# Shaping a nanobody against an AbiEii/AbiGii toxin family protein

An arginine sits in a short loop between two helices, its long, positively charged side chain able both to donate hydrogen bonds and to pack against a neighbour. It belongs to our target, a nucleotidyl transferase of the AbiEii/AbiGii toxin family from Pseudomonadota. The binder is a nanobody (VHH).

Target sequence: MFYLDLFSALARHKVAYALIGGLAVSLHGVERATMDIDISVALAPDNLAALVEASRELGLVPVLPVPLENLGDPGLLRRWHEERHMEAFALRAPGLAGVTIDVLPFPPVDFAAMNGRAIVFDIGGVPVRVAAIDDLIALKRAVARPIDLADIDHLTRIKEQGA

Starting nanobody: EVQLQASGGGLVQPGGSLRLSCAASGIIFSLYDMSWYRQAPGKQREVVATIDTEGTTGYQDSVEGRFTISRDMAKNTVYLQMNSLKPEDTAVYFCNARLYLLGIYSYWGQGTQVTVSS

Co-folded model of the target and the binder:
């Protein structure tokens, strides 16, 4: 239920994003459990402002004790990436334990290209923009935890079967 | 504040072995996933091996069976044992510490050169 509310809000606010990570892998047909939601977003100030408004509508708050509006500041996000080694700005829904939304502003795959290849899934009448299999593989190779390597194997098999 | 000090690189003949070490300071070591990456001249940095907080390991296909990642919680050190080295393994090797708490944070060590030459 919350996942559909999130993607519905992102669509209504016209946020340019691509779903990545474990949930994206699951939507491509890999059976595996995940609670976290990982998205990459366009860093244009108007897009980040739309993301902030969608987040406010859903009652999302940063995991760190900072104002939500900081997510809307691309210069601040870049400074945190460079100076604090931040890879994801994390949001949580109050009262929904264990679910976080990780916003990755600087993915190792160029966002504009990844977004252009993204697949739109209709899930319960809600459009969900999901990174293409090849982009998910590239993202997971950059991190390569055991779960990422397993995801690469599964995604590769799906791509080969669907070809 | 956070420091990852990689060492153990060098020149070795094909078929030889090296052991890389990366000592971590300024972190609570047990909370971090540790990884080794490498970068050859003119190529993108690529992951070689990973070890998570529970000790589960992962390897790039080209090194599996030849390389072993391990960690010593008492010494706050991650190791990469590299056996049966090939010229294709020639690269600068970097260690990385990655935290999935309160967001995602990633720290890089300075590299150590590994050269495998005939």
């Amino acid at each position: 239920m919350f996942y559909l509310d999130l993607f519905s809000a992102l669509a209504r606010h016209k946020v340019a994003y691509a779903l990545i990570g474990g949930l994206a892998v699951s939507l491509h047909g890999v059976e595996r459990a995940t609670m976290d939601i990982d998205i990459s977003v366009a860093l244009a100030p108007d897009n980040l402002a739309a993301l902030v408004e969608a987040s406010r509508e859903l009652g999302l708050v940063p995991v760190l004790p900072v104002p939500l509006e900081n997510l809307g500041d691309p210069g601040l996000l870049r400074r945190w990436h460079e100076e604090r080694h931040m890879e994801a700005f994390a949001l949580r829904a109050p009262g929904l334990a264990g679910v976080t939304i990780d916003v990755l502003p600087f993915p190792p795959v160029d966002f504009a290209a990844m977004n252009g290849r993204a697949i739109v899934f209709d899930i319960g009448g809600v459009p969900v923009r999901v990174a293409a299999i090849d982009d998910l593989i590239a993202l997971k190779r950059a991190v390569a935890r055991p779960i990422d390597l397993a995801d690469i194997d599964h995604l590769t098999r799906i791509k080969e079967q669907g070809a | 504040e956070v420091q990852l000090q990689a060492s153990g690189g060098g020149l070795v003949q094909p078929g030889g072995s090296l052991r890389l070490s990366c000592a971590a300071s300024g972190i609570i070591f047990s909370l971090y996933d540790m990884s080794w990456y490498r970068q050859a001249p003119g190529k993108q940095r690529e992951v070689v091996a990973t070890i998570d907080t529970e000790g589960t390991t992962g390897y790039q296909d080209s090194v599996e069976g030849r390389f072993t990642i391990s960690r010593d919680m008492a010494k706050n050190t991650v190791y990469l044992q590299m056996n049966s080295l090939k010229p294709e393994d020639t690269a600068v090797y970097f260690c990385n510490a990655r935290l999935y708490l309160l967001g995602i944070y990633s720290y890089w060590g300075q590299g150590t050169q590994v050269t495998v030459s005939s």

All structures and outcomes here come from computer models, so experiments could tell a different story. Residues are numbered sequentially along each chain, not by an antibody scheme. Each trial makes a swap or two in the parent sequence, the best nanobody so far. The first parent has no reliably modelled position on the target.

## Trial 1: Y107R

Y107R, in the binder's CDR3, is predicted to be deleterious. It trades an aromatic ring for a flexible, positive side chain. Neither version docks convincingly, so there are no dependable contacts to explain the decline. The starting design remains the parent sequence.

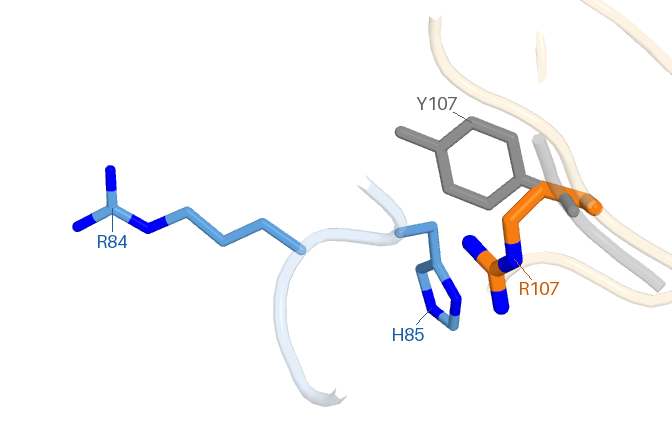
Y107R near target R84 and H85, with the old side chain in gray, the new one in orange and target residues in blue. Dashes in these pictures mark polar contacts in a single prediction; some don't hold up in repeat predictions, and the text doesn't count them.

## Trial 2: G103R

The CDR3 swap G103R is also predicted to be deleterious. Losing glycine restricts the backbone, while arginine adds bulk and charge. Either could matter, but the binder's placement is uncertain before and after. G103 stays.

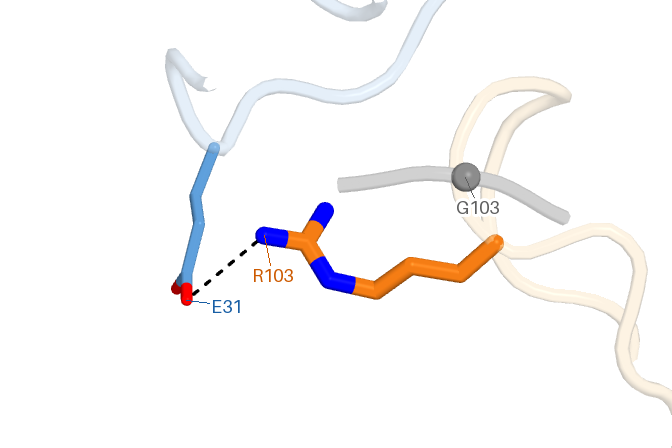
G103R with target E31, the old binder superimposed on the new pose.

## Trial 3: G58Y

In CDR2, G58Y has a deleterious predicted effect and is dropped. A large ring appears where there was no side chain. It may be hard to accommodate, though without a trustworthy complex that is only a guess.

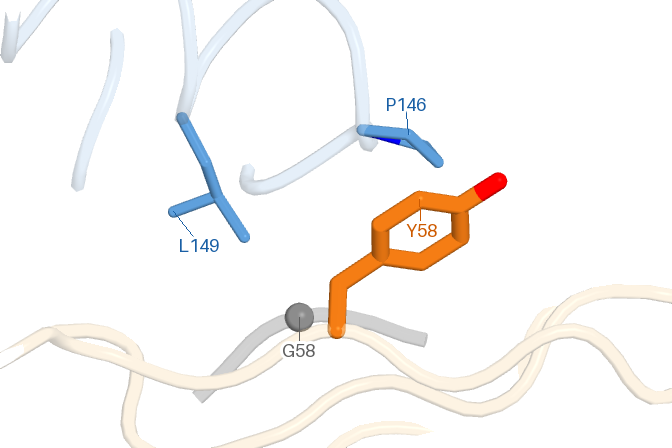
G58Y beside target P146 and L149.

## Trial 4: L102I

L102I, in CDR3, is predicted to be deleterious. The side chain stays equally large and hydrophobic, but branches closer to the backbone. The binder still finds no clear position, leaving the result unexplained, and leucine is retained.

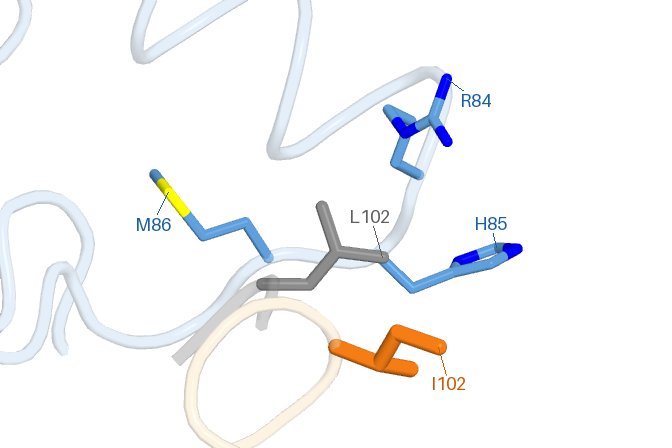
L102I with target R84, H85 and M86, the old binder overlaid on the new pose.

## Trial 5: S106R

For S106R in CDR3, the prediction is deleterious. A small hydroxyl-bearing side chain gives way to a long, charged one, with no credible docking for either. The parent sequence keeps its serine.

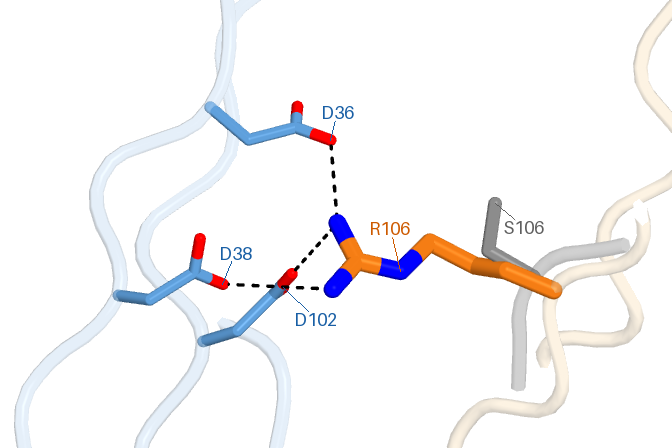
S106R with target D36, D38 and D102, the old binder superimposed on the new pose.

## Trial 6: Y107V

Y107V is predicted to be deleterious and is set aside. Valine is hydrophobic but lacks tyrosine's broad face. Both replacements so far remove the ring, which hints that it is useful, although no reliable contacts back this up.

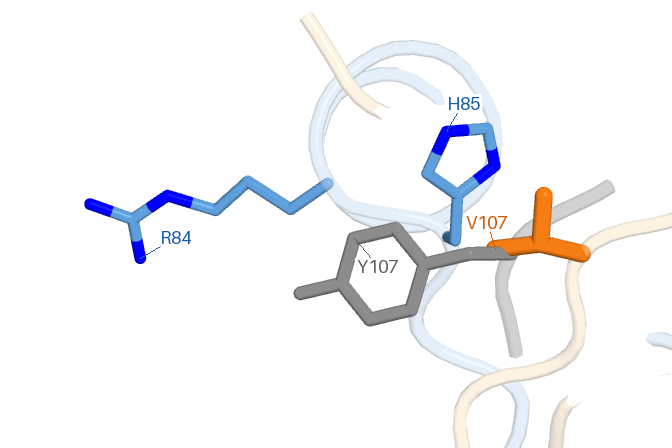
Y107V near target R84 and H85.

## Trial 7: R98K and Y107W

Together, the CDR3 swaps R98K and Y107W are predicted to be deleterious. Lysine preserves the positive charge, and tryptophan enlarges the aromatic surface. The complex remains uncertain, and the blame cannot be assigned to either swap. Neither is carried forward.

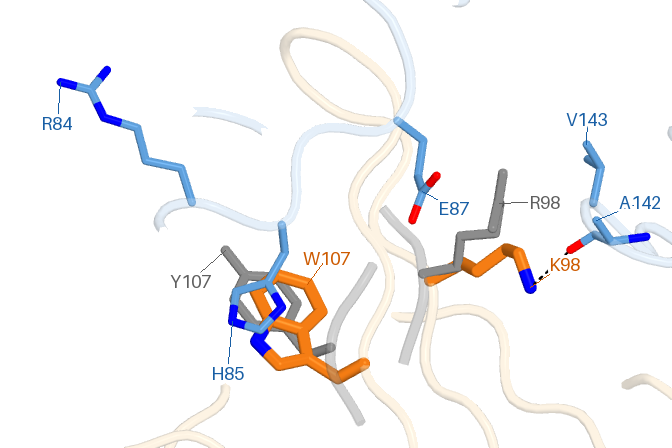
R98K and Y107W with target R84, H85, E87, A142 and V143.

## Trial 8: D52T and T57Y

The CDR2 pair D52T and T57Y is predicted to be beneficial. For the first time, the nanobody takes a well-defined position. Binder T52 packs against target R145, the loop arginine, while binder Y57 just brushes target P146.

Aspartate might seem the natural partner for arginine, but burying a charge is costly, and threonine may simply nestle there more easily. The swaps come together, so neither earns sole credit. Both enter the parent sequence.

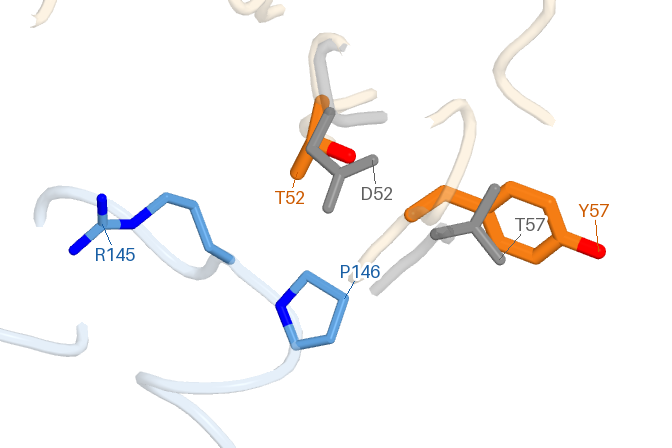
D52T and T57Y beside target R145 and P146.

## Trial 9: Y105N

Y105N, in CDR3, is predicted to be strongly deleterious. The parent's tyrosine rests against target H85 and M86, and with asparagine the defined binding mode disappears. A short, polar amide is probably a poor substitute for a ring against histidine and methionine. The swap is discarded.

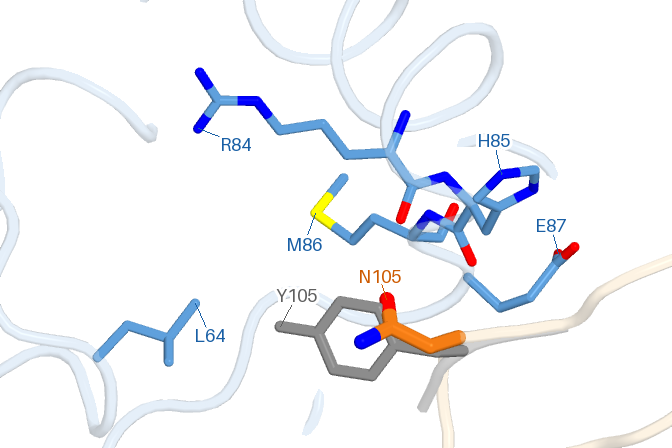
Y105N overlaid on the parent's pose, with target L64, H85 and M86 among the residues drawn.

## Trial 10: Y100D

The predicted effect of Y100D, also in CDR3, is severely deleterious. Binder Y100 lies against target R145, whereas the aspartate variant has no dependable placement. Opposite charge is evidently not enough: this arginine seems to favor a broad surface to lean on. Y100 stays.

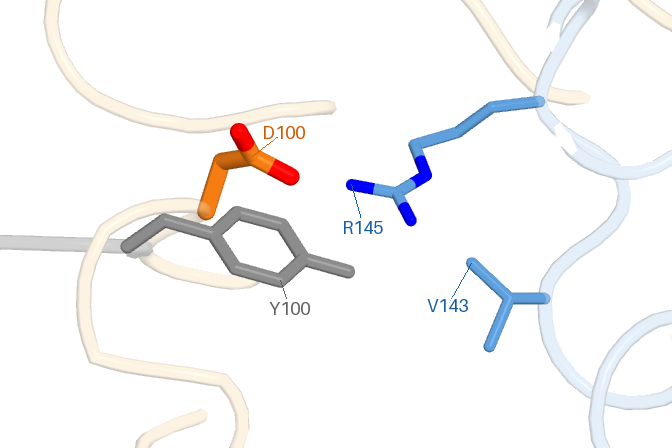
Y100D laid onto the parent's pose, beside target V143 and R145.

## Trial 11: G58E

G58E is predicted to be highly deleterious and is not kept. The parent's glycine grazes target A144, P146 and L149, but with glutamate the model cannot settle on a complex. A long, charged side chain may fit badly so close to these nonpolar residues.

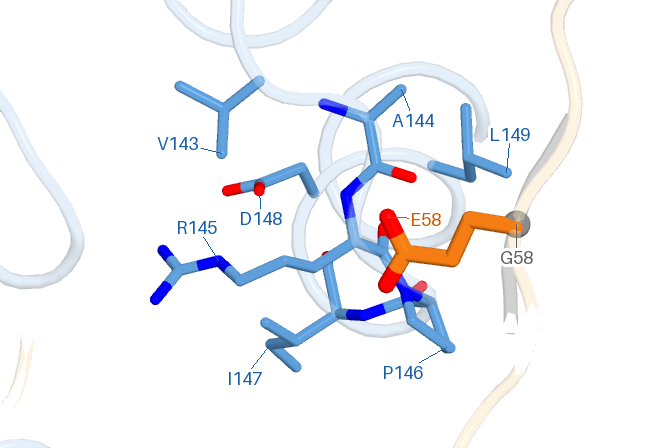
G58E overlaid on the parent's pose, along the target stretch from V143 to L149.

## Trial 12: Y105F

Y105F is predicted to be beneficial and joins the parent sequence. Phenylalanine keeps the packing against target H85 and M86 while shedding the hydroxyl. Elsewhere, binder R98 gains a salt bridge to target E87, and binder S106 a hydrogen bond to the same glutamate. Perhaps the plain ring lets CDR3 settle more favorably.

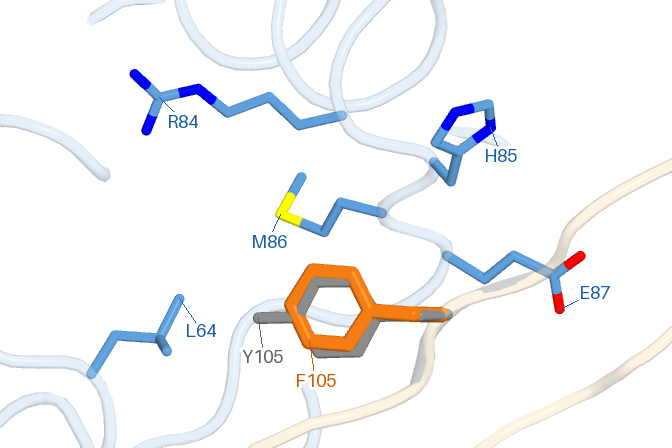
Y105F with target L64, R84, H85, M86 and E87.

## Trial 13: I104D and Y107L

Combining I104D and Y107L in CDR3 is predicted to be strongly deleterious. In the parent, binder I104 packs against target E87 and A88 and pairs with their strand through backbone hydrogen bonding. Binder Y107 leans on target H85.

The variant loses its defined position. Aspartate could be repelled by E87, and leucine removes the ring beside H85, but these effects cannot be separated. Both swaps are dropped.

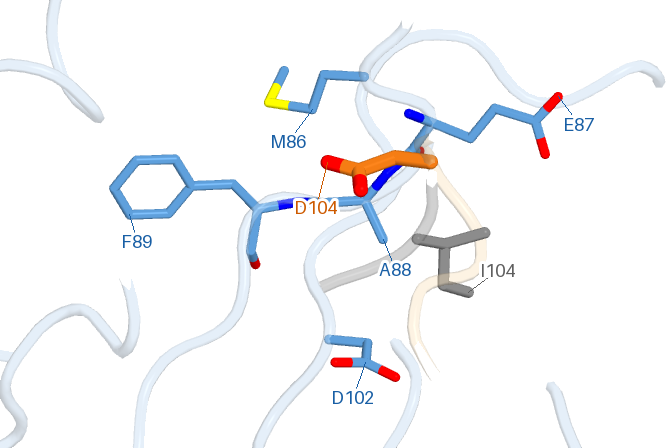
I104D laid onto the parent's pose, with target E87, A88 and their neighbours.

## Trial 14: D33E

In CDR1, D33E is predicted to be sharply deleterious. Binder D33 makes only glancing contact with target R145, yet lengthening it by one methylene leaves no convincing complex. The charge is unchanged, and so light a contact does not explain so large a loss. D33 remains.

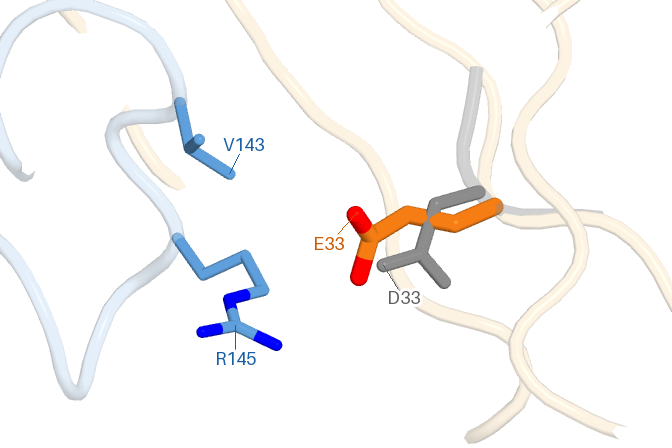
D33E near target V143 and R145.

## Trial 15: F105L

F105L is predicted to be very deleterious. The phenylalanine's packing against target H85 and M86 gives way to an uncertain pose. Since tyrosine and phenylalanine both support docking, while asparagine and leucine do not, a flat ring seems to matter beyond hydrophobicity alone. F105 is retained.

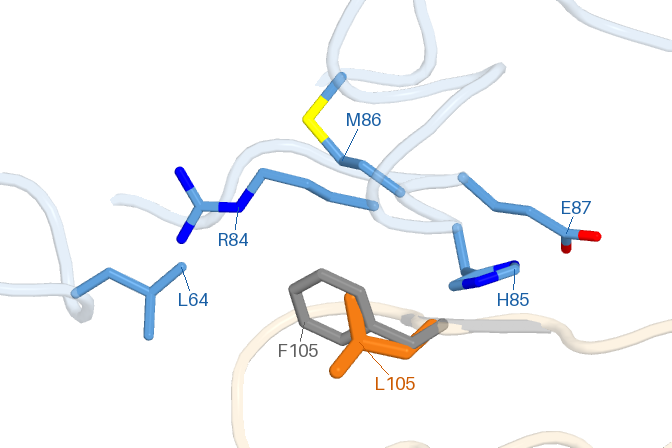
F105L with target L64, R84, H85, M86 and E87.

## Trial 16: G58S

For G58S, the predicted effect is beneficial. Where glycine only skimmed the surface, serine hydrogen-bonds to the backbone of target A144 and packs against P146. Binder Y100 also gains a hydrogen bond to target R145.

There are costs: binder V47 loses its packing on target A142 and V143, and binder T50 its hydrogen bond to the V143 backbone. Still, serine is carried forward. Given the tyrosine and glutamate results, this spot appears to have room only for something small.

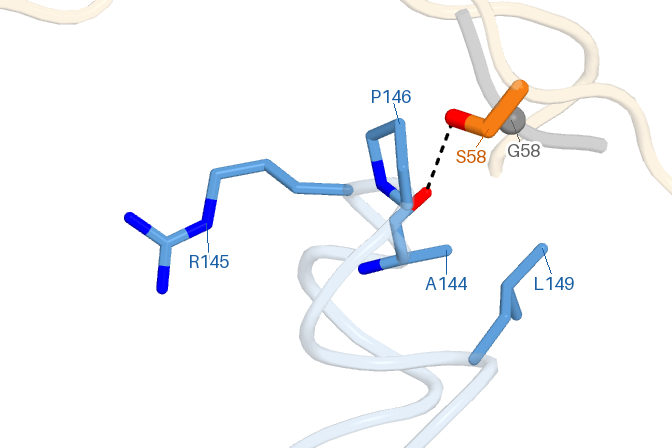
G58S beside target A144, R145, P146 and L149.

## Trial 17: L31D and Y107W

L31D in CDR1 and Y107W in CDR3 are together predicted to be beneficial, and both are kept. Binder position 31 has no consistent target contact before or after. W107 preserves the packing on target H85 and adds a hydrogen bond to it, while the backbone of binder S106 gains a hydrogen bond to that histidine too.

Tryptophan, with its broad ring and NH donor, offers the more visible explanation, but L31D may contribute indirectly. Y107W was also in the deleterious pair of trial 7, with a different partner and an undocked parent, so its effect alone is unknown.

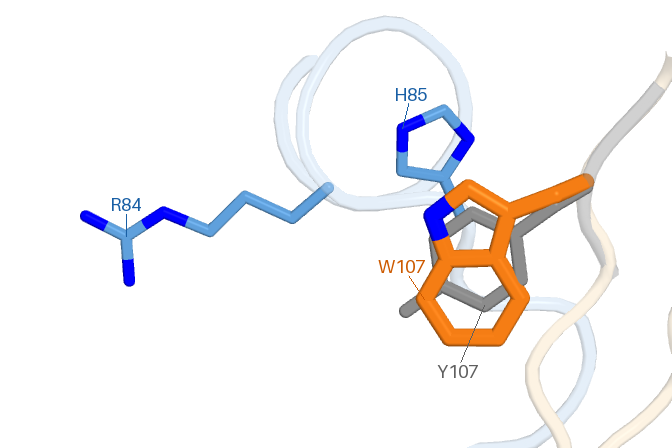
Y107W beside target R84 and H85.

## The resulting design

The best design overall comes from trial 17 and carries L31D, D52T, T57Y, G58S, Y105F and Y107W. It is predicted to be far better than the start, with a confidently modelled interface.

Final nanobody: EVQLQASGGGLVQPGGSLRLSCAASGIIFSDYDMSWYRQAPGKQREVVATITTEGTYSYQDSVEGRFTISRDMAKNTVYLQMNSLKPEDTAVYFCNARLYLLGIFSWWGQGTQVTVSS

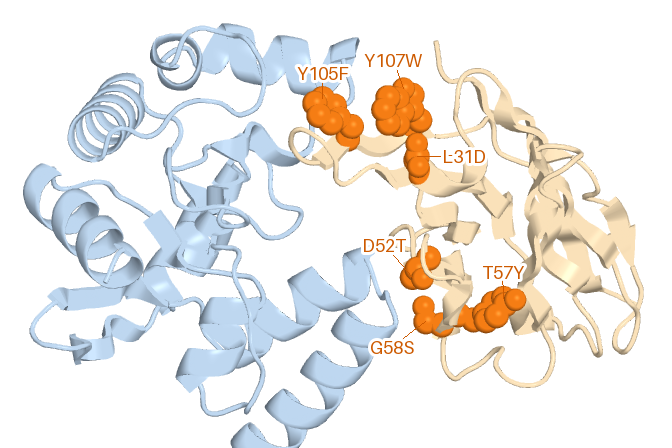
The final complex, target in pale blue and binder in pale orange, with side chains that differ from the start as orange spheres.

## What this target wants

The predictions favor a binder that holds two patches. At target H85 to A88, they favor backbone pairing with CDR3, supported by nonpolar I104 against E87 and A88 and small S106 beside E87. Aromatic rings suit binder positions 105 and 107: phenylalanine against target L64, H85 and M86, and tryptophan against H85. Binder L102 adds hydrophobic packing on target V63 and L64.

At target A142 to P146, they favor binder Y100, which both packs against and hydrogen-bonds to R145. Small, uncharged T52 and S58 fit against P146, with the serine bonding to the A144 backbone. Binder R98 now rests on target V143, while in the framework V47 packs on A144 and Y37 hydrogen-bonds to the A142 backbone.

The predictions argue against removing the rings at binder positions 100, 105 and 107, putting long or bulky side chains at 58, or lengthening D33. An acid at 104 is suspect, though tried only in a pair. Above all, they favor fit over simple charge matching: even beside the target's arginine, a tyrosine fares far better than an aspartate.